# Designing a minibinder for an ArsR-type helix-turn-helix protein

The starting design is a 66-residue helical minibinder that rests its first and third helices against an HTH arsR-type domain-containing protein from Formimonas warabiya.

Target sequence, possibly a single domain: MFASLGNQTRLHVVEFLSRGPASVREIAEGVGIKQSITSQHLAVLQHAGITVCRREGQQHYYSLRGPRIVQILQLAEEFYELNRENLNHLWEGESE

Starting design: SPSPRDQFAFMNALFVLLRGDASREELREAARTSRSIIRSAERRGDKRMAEAARELYEGHEERLAQ

Structure prediction before any mutation:
């Protein structure tokens, strides 16, 4: 349920959004997951202030808050690799 | 490149931003940490790190403004 793919999937959602705003359906298709799971990840990201949501008509579009969020995540990934044992529980849902 | 201390501080500041339930006090401390990282990176000429830490700072400040 909370396999390492859950954390990787959330990073894939962020990377997908780095290309521009997208609806839940577009994100789900681009990342290769169900819309309900996509919505759950977007709720986490929005509560964390990583994404913003804008309504246009009947659709909700999500985008990254700022253009450099991908850069932050790339640096965090690099630092995670350098410190991997001490950071596992901060970045990933636990997987065995 | 950043020190191990600054690497860990950067990741902790990001963790605070990613947590939906961070308190206002935690956000203020993370913002202070991000500023410290910015200054350190600027002294080293590490533009990549300075730009990333500035974005973290702005993220914490935006949540504090909410």
């Amino acid at each position: 349920m909370f396999a390492s793919l859950g954390n990787q999937t959330r990073l894939h959602v962020v990377e997908f959004l780095s290309r521009g705003p997208a609806s839940v359906r577009e994100i789900a298709e681009g990342v290769g997951i169900k819309q309900s799971i996509t919505s759950q990840h977007l709720a986490v990201l929005q509560h964390a202030g990583i994404t913003v949501c804008r309504r246009e008509g009947q659709q909700h579009y999500y985008s990254l808050r700022g253009p450099r969020i991908v850069q932050i995540l790339q640096l965090a990934e690099e630092f995670y690799e350098l410190n991997r044992e001490n950071l596992n529980h901060l970045w990933e849902g636990e997987s065995e | 490149s950043p020190s191990p201390r600054d690497q860990f501080a950067f990741m902790n500041a990001l963790f605070v931003l990613l947590r939906g339930d961070a308190s206002r006090e935690e956000l203020r401390e993370a913002a202070r940490t991000s500023r410290s990282i910015i200054r350190s990176a600027e002294r080293r000429g590490d533009k990549r790190m300075a730009e990333a830490a500035r974005e973290l700072y702005e993220g914490h400040e935006e949540r504090l403004a909410q």

Every structure here is a computer model, and every binding outcome a prediction drawn from it.

On helix 1, the binder's Phe10, Met11 and Leu14 cover a hydrophobic stretch of the target that includes Ile72 and Phe79. From helix 3, binder Arg48 forms a salt bridge with target Glu78, and binder Arg63 reaches target Ala48. Each variant is built on the baseline, the best design so far, and compared with it.

## The loop and the helices beside it

What happens with R19D, which reverses the charge of a binder loop residue that has no steady target contact? The swap is predicted to be highly advantageous and becomes the baseline. Asp19 only grazes target Arg10, Val44 and Ala48, but binder Phe15 now meets target Asn7 and Leu11, and binder Leu18 meets target Val14. Removing a positive charge near target Arg10 probably lets this end of the binder settle.

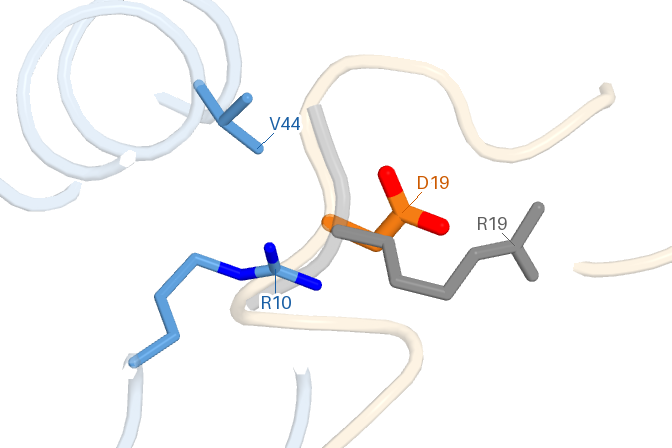
R19D near target Arg10 and Val44, with the old binder laid onto the new pose, the old side chain gray, the new one orange and target residues blue. Here and below, any dashes link polar atoms that lie close in one sampled model; only those that persist from model to model count as bonds in the text.

Binder Phe8 now just brushes target Trp91, so how does F8E fare? It is expected to enhance affinity and is carried forward. Glu8 makes only glancing contact with target Met1, which does not explain the gain.

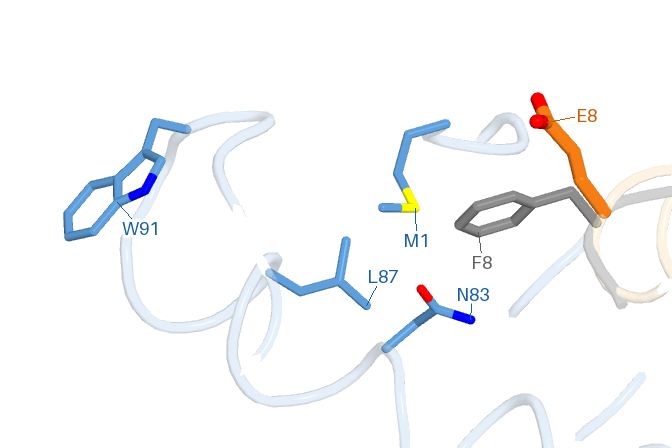
F8E with target Met1, Asn83, Leu87 and Trp91.

What about F15V+E55V? Binder Phe15 lies against target Ala3, Asn7 and Leu11, while binder Glu55 touches target Ile72 and forms a salt bridge with target Arg68. The pair is predicted to be severely damaging and is dropped. No reliable bound arrangement emerges. Losing the ring and the charge could both matter, but their shares cannot be separated.

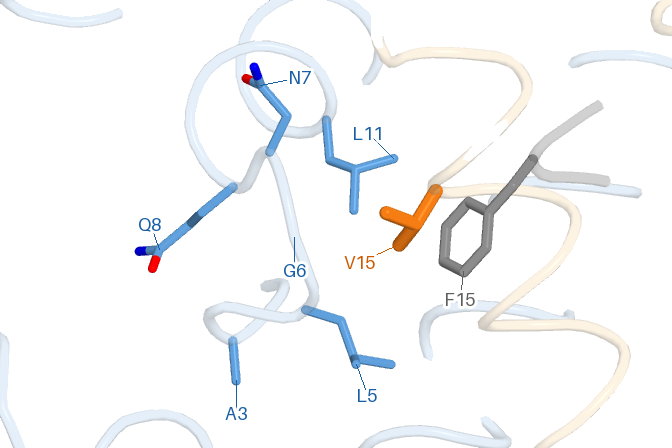
The F15V site with target Ala3, Asn7, Gln8 and Leu11.

Binder Gln7 rests on target Phe79. Does shortening it with Q7N matter? The swap is predicted to be tolerated, and the baseline stays. Asn7 only skims target Phe79, Asn83 and Leu87, suggesting that the original contact contributes little.

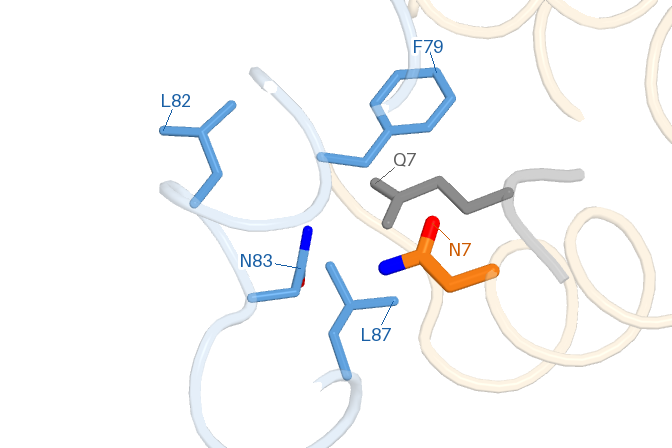
Q7N with target Phe79, Asn83 and Leu87.

How does R63Y do, where the binder's arginine leans on target Ala48? It scores far below the baseline. Tyr63 touches and hydrogen-bonds to target His47, but binder Leu18 loses target Val14 and Leu45, and binder Gly20 loses its backbone hydrogen bond to target Val44. The new contact seems to come at the price of unseating the loop.

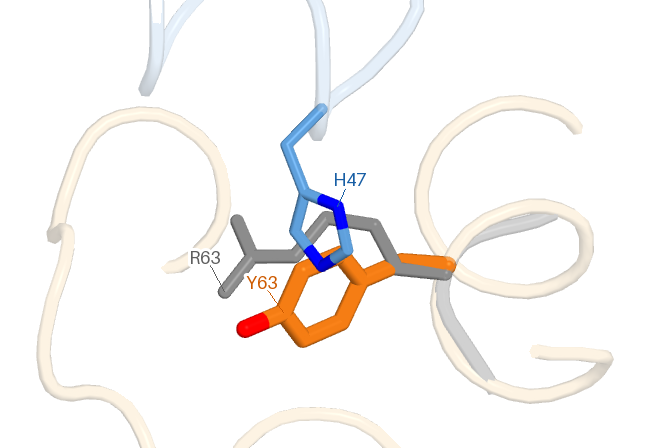
R63Y beside target His47, with the old binder laid onto the new pose.

## Along helix 1 and its neighbors

Binder Met11 sits against target Ala76 and Phe79. What does a charge do here, in M11R? Predicted affinity is about unchanged, and the swap is not kept. Arg11 lies against target Tyr80 instead, its long aliphatic stem plausibly standing in for methionine.

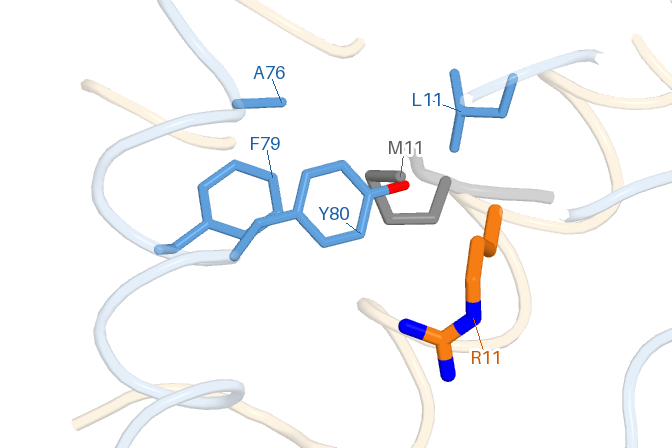
M11R with target Leu11, Ala76, Phe79 and Tyr80.

What comes of F15I, which replaces the binder's ring against target Ala3, Asn7 and Leu11? It is expected to reduce affinity, so Phe15 stays. Of those partners, Ile15 keeps only Asn7. A smaller, branched side chain apparently cannot span this surface, which also fits the earlier variant carrying valine.

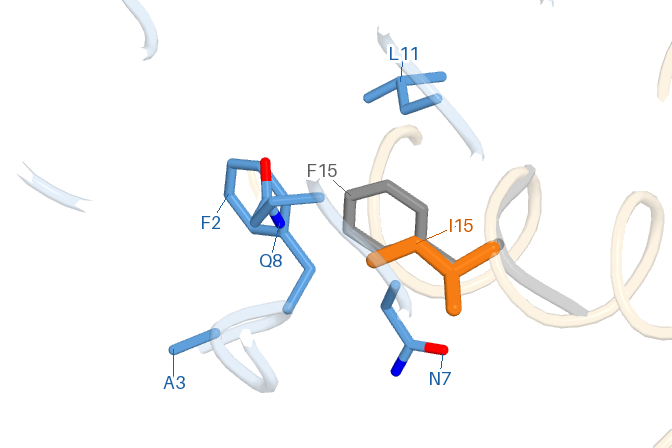
F15I with target Ala3, Asn7, Gln8 and Leu11.

And D19A+D46N, which neutralizes two binder loop acids? Asp19 lightly touches target Arg10, Val44 and Ala48, while Asp46 has no lasting contact. This variant scores far below the baseline. Ala19 remains at the fringe and Asn46 stays clear of the target, but binder Leu18 comes off target Val14 and Leu45. Lost attraction to target Arg10 is a plausible cause, though neither swap is tested alone.

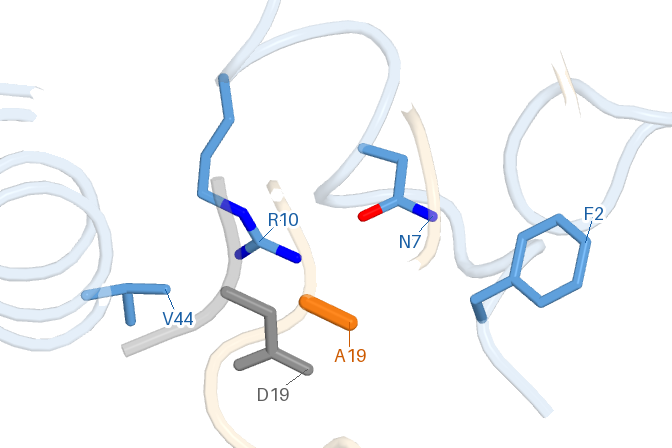
D19A with target Asn7, Arg10 and Val44.

Does shape matter at binder Leu14, which contacts target Ile72? L14I is predicted to be tolerated, leaving the baseline in place. Ile14 keeps that contact, so either isomer seems to supply enough hydrophobic surface.

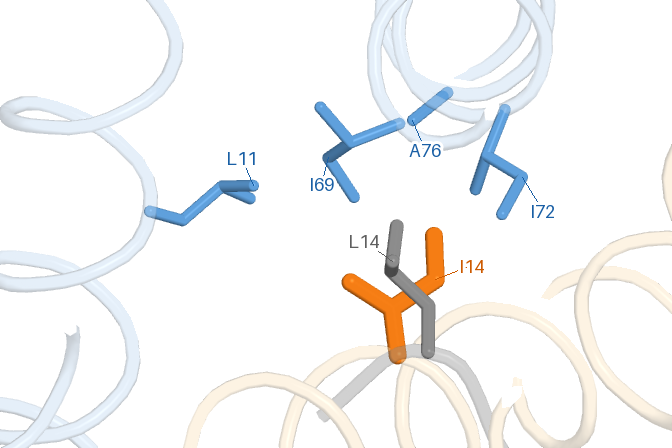
L14I with target Leu11, Ile69, Ile72 and Ala76.

What follows from Q7M+E58K, with binder Gln7 on target Phe79 and binder Glu58 just within reach of target Arg68? The variant scores level with the baseline and is not adopted. Met7 stays on the ring, and Lys58 lies along Arg68 despite their like charges. Both positions may be peripheral, although opposing effects could cancel.

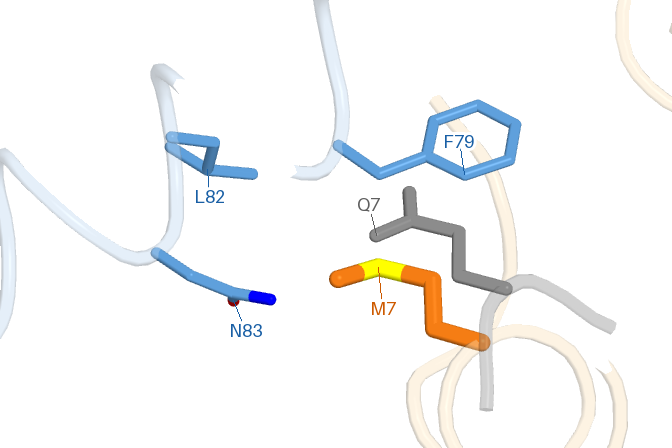
Q7M with target Phe79, Leu82 and Asn83.

How does D19T alone compare, given binder Asp19's faint contacts with target Arg10, Val44 and Ala48? It is expected to reduce affinity sharply and is discarded. Thr19 brushes target Asn7 and Arg10, while binder Phe15 loses target Leu11 and binder Leu18 again loses target Val14 and Leu45. Aspartate therefore matters more than its contacts suggest, perhaps by complementing target Arg10 or shaping the loop.

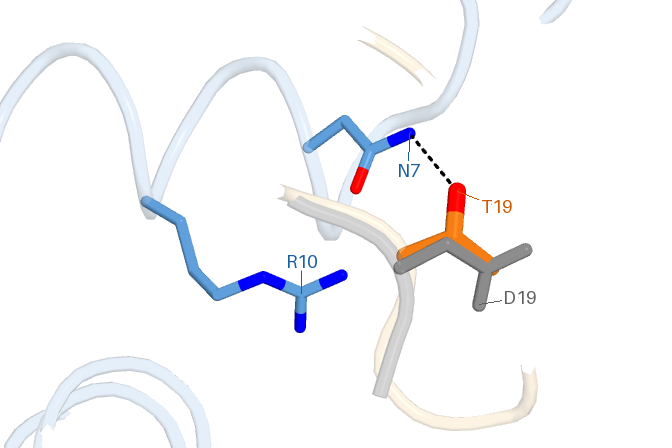
D19T near target Asn7 and Arg10, with the old binder laid onto the new pose.

## Across the faces of helices 1 and 3

Binder Pro4 makes no steady target contact, and binder Glu51 hydrogen-bonds to target Gln71. What does P4E+E51R bring? The pair is predicted to be advantageous and becomes the baseline. Glu4 stays off the target, Arg51 lies against target Leu75, and binder Arg48 gains hydrogen bonds to the backbone of target Gln74 and Leu75. Helix 3 may be better seated, but neither swap can take the credit alone.

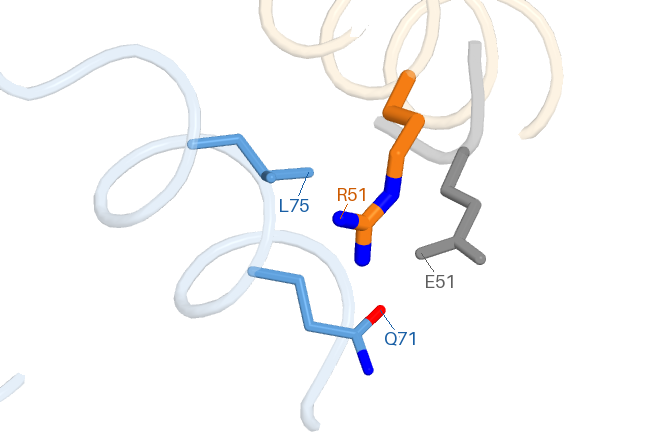
E51R with target Gln71 and Leu75.

What if Q7H sets a ring where binder Gln7 meets target Phe79? Little change in affinity is expected, and glutamine stays. His7 keeps the contact while binder Phe10 loses its own with Phe79. Position 7 again looks permissive.

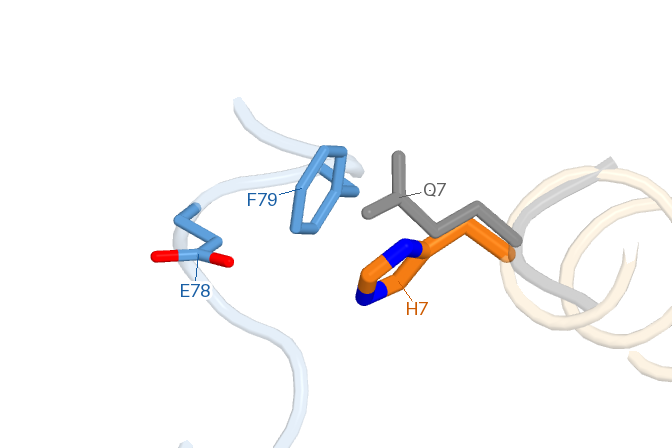
Q7H with target Glu78 and Phe79.

Binder Met11 now touches target Tyr80 and Asn83, so what does M11Y do? It scores about even with the baseline and is not kept. Tyr11 reaches target Leu11, Tyr80 and Leu87. As with arginine, the site seems to accommodate a large side chain without rewarding it.

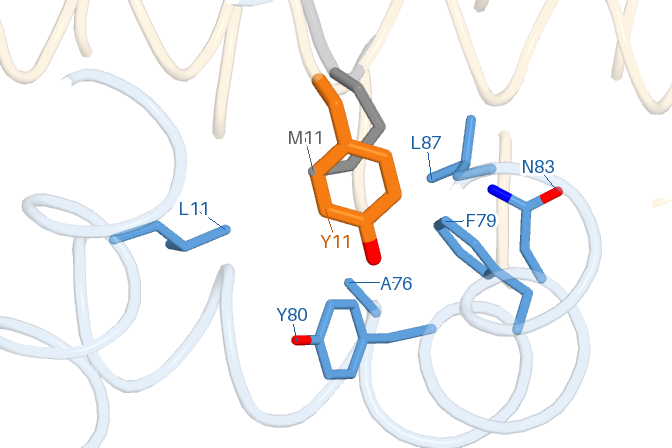
M11Y with target Leu11, Tyr80, Asn83 and Leu87.

Where does L14M+D19E land? Binder Leu14 now only skims target Leu11, Ile69 and Ile72, and binder Asp19 still grazes target Arg10, Val44 and Ala48. The combination is predicted to be strongly damaging and is dropped. Met14 settles against target Leu11, Ile72 and Ala76 and Glu19 remains marginal, but binder Leu18 loses target Val14 and Ile69. Glutamate may be too long for the loop despite keeping the charge, or methionine may displace Leu18.

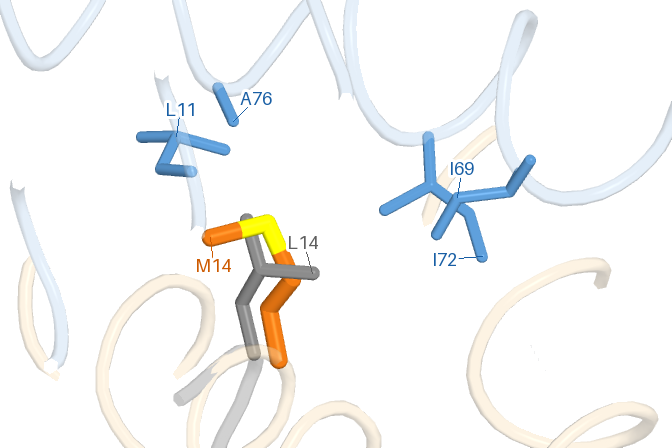
L14M with target Leu11, Ile69, Ile72 and Ala76.

Binder Glu62 forms a salt bridge with target Arg68. What is the effect of E62R? A large fall in affinity is expected, so glutamate stays. Arg62 sits against Arg68, probably turning attraction into repulsion, and binder Arg48 loses its hydrogen bonds to the target backbone.

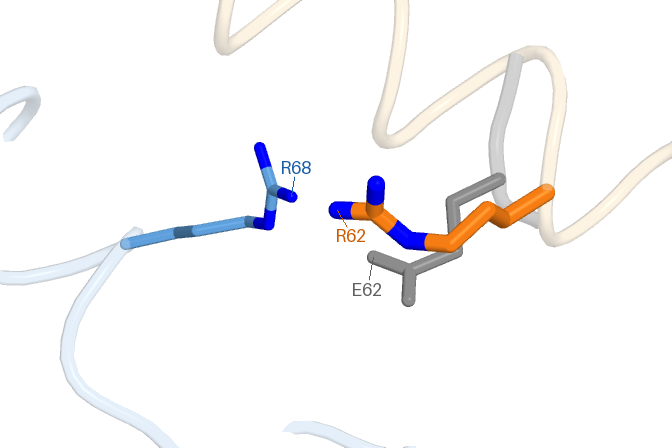
E62R beside target Arg68.

How does R48L+E58W fare, when binder Arg48 hydrogen-bonds to the backbone of target Gln74 and Leu75 and binder Glu58 brushes target Arg68? The pair is predicted to be tolerated, and the baseline stands. Leu48 rests on target Glu78 and Phe79, while Trp58 hardly engages Arg68. New packing may make up for the lost hydrogen bonds.

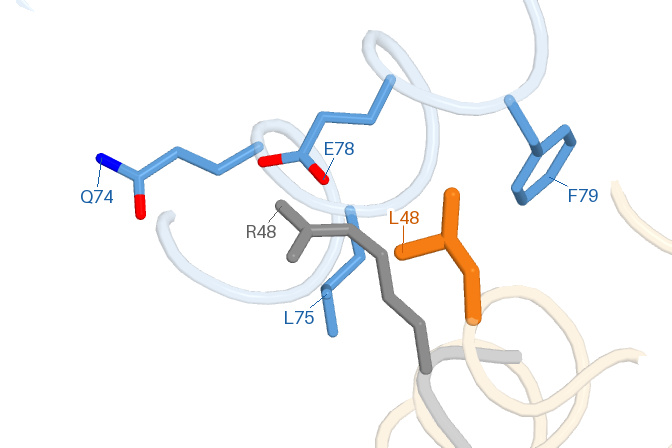
R48L with target Gln74, Leu75, Glu78 and Phe79.

## What the target asks of a binder

The best design carries P4E+F8E+R19D+E51R. It scores far above the start, and its interface is modeled with confidence.

Final design: SPSERDQEAFMNALFVLLDGDASREELREAARTSRSIIRSAERRGDKRMARAARELYEGHEERLAQ

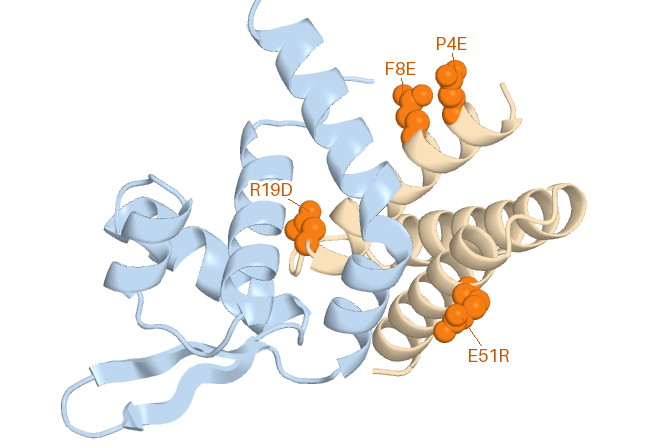
The final complex, with the target pale blue, the binder pale orange and side chains that differ from the start as orange spheres.

The predictions favor a binder anchored by the end of helix 1 and the loop beyond it. Binder Phe15 covers target Asn7, Gln8 and Leu11, binder Leu18 nestles among target Leu11, Val14, Leu45, Ile50 and Ile69, and binder Gly20 hydrogen-bonds to the backbone of target Val44. Leu18 is never swapped, but it loses contacts in every heavily penalized variant that yields a reliable structure. At binder position 19, aspartate is clearly preferred to arginine or threonine, and the variants carrying alanine or glutamate also score poorly.

Elsewhere, the models place binder Phe10 on the hydrophobic patch of target Ile72, Ala76 and Phe79, and the acids Glu55 and Glu62 against target Arg68. They prefer glutamate to phenylalanine at binder position 8, and favor Glu4 and Arg51 as a pair. Binder positions 7 and 11 accept varied side chains, 14 accepts leucine or isoleucine, and 48 and 58 tolerate a joint change.

The predictions argue against a smaller, branched residue at binder position 15, a positive charge at 19 or 62, and tyrosine at 63. A new contact appears to be a poor trade when it pulls binder Leu18 and the adjoining loop off the target.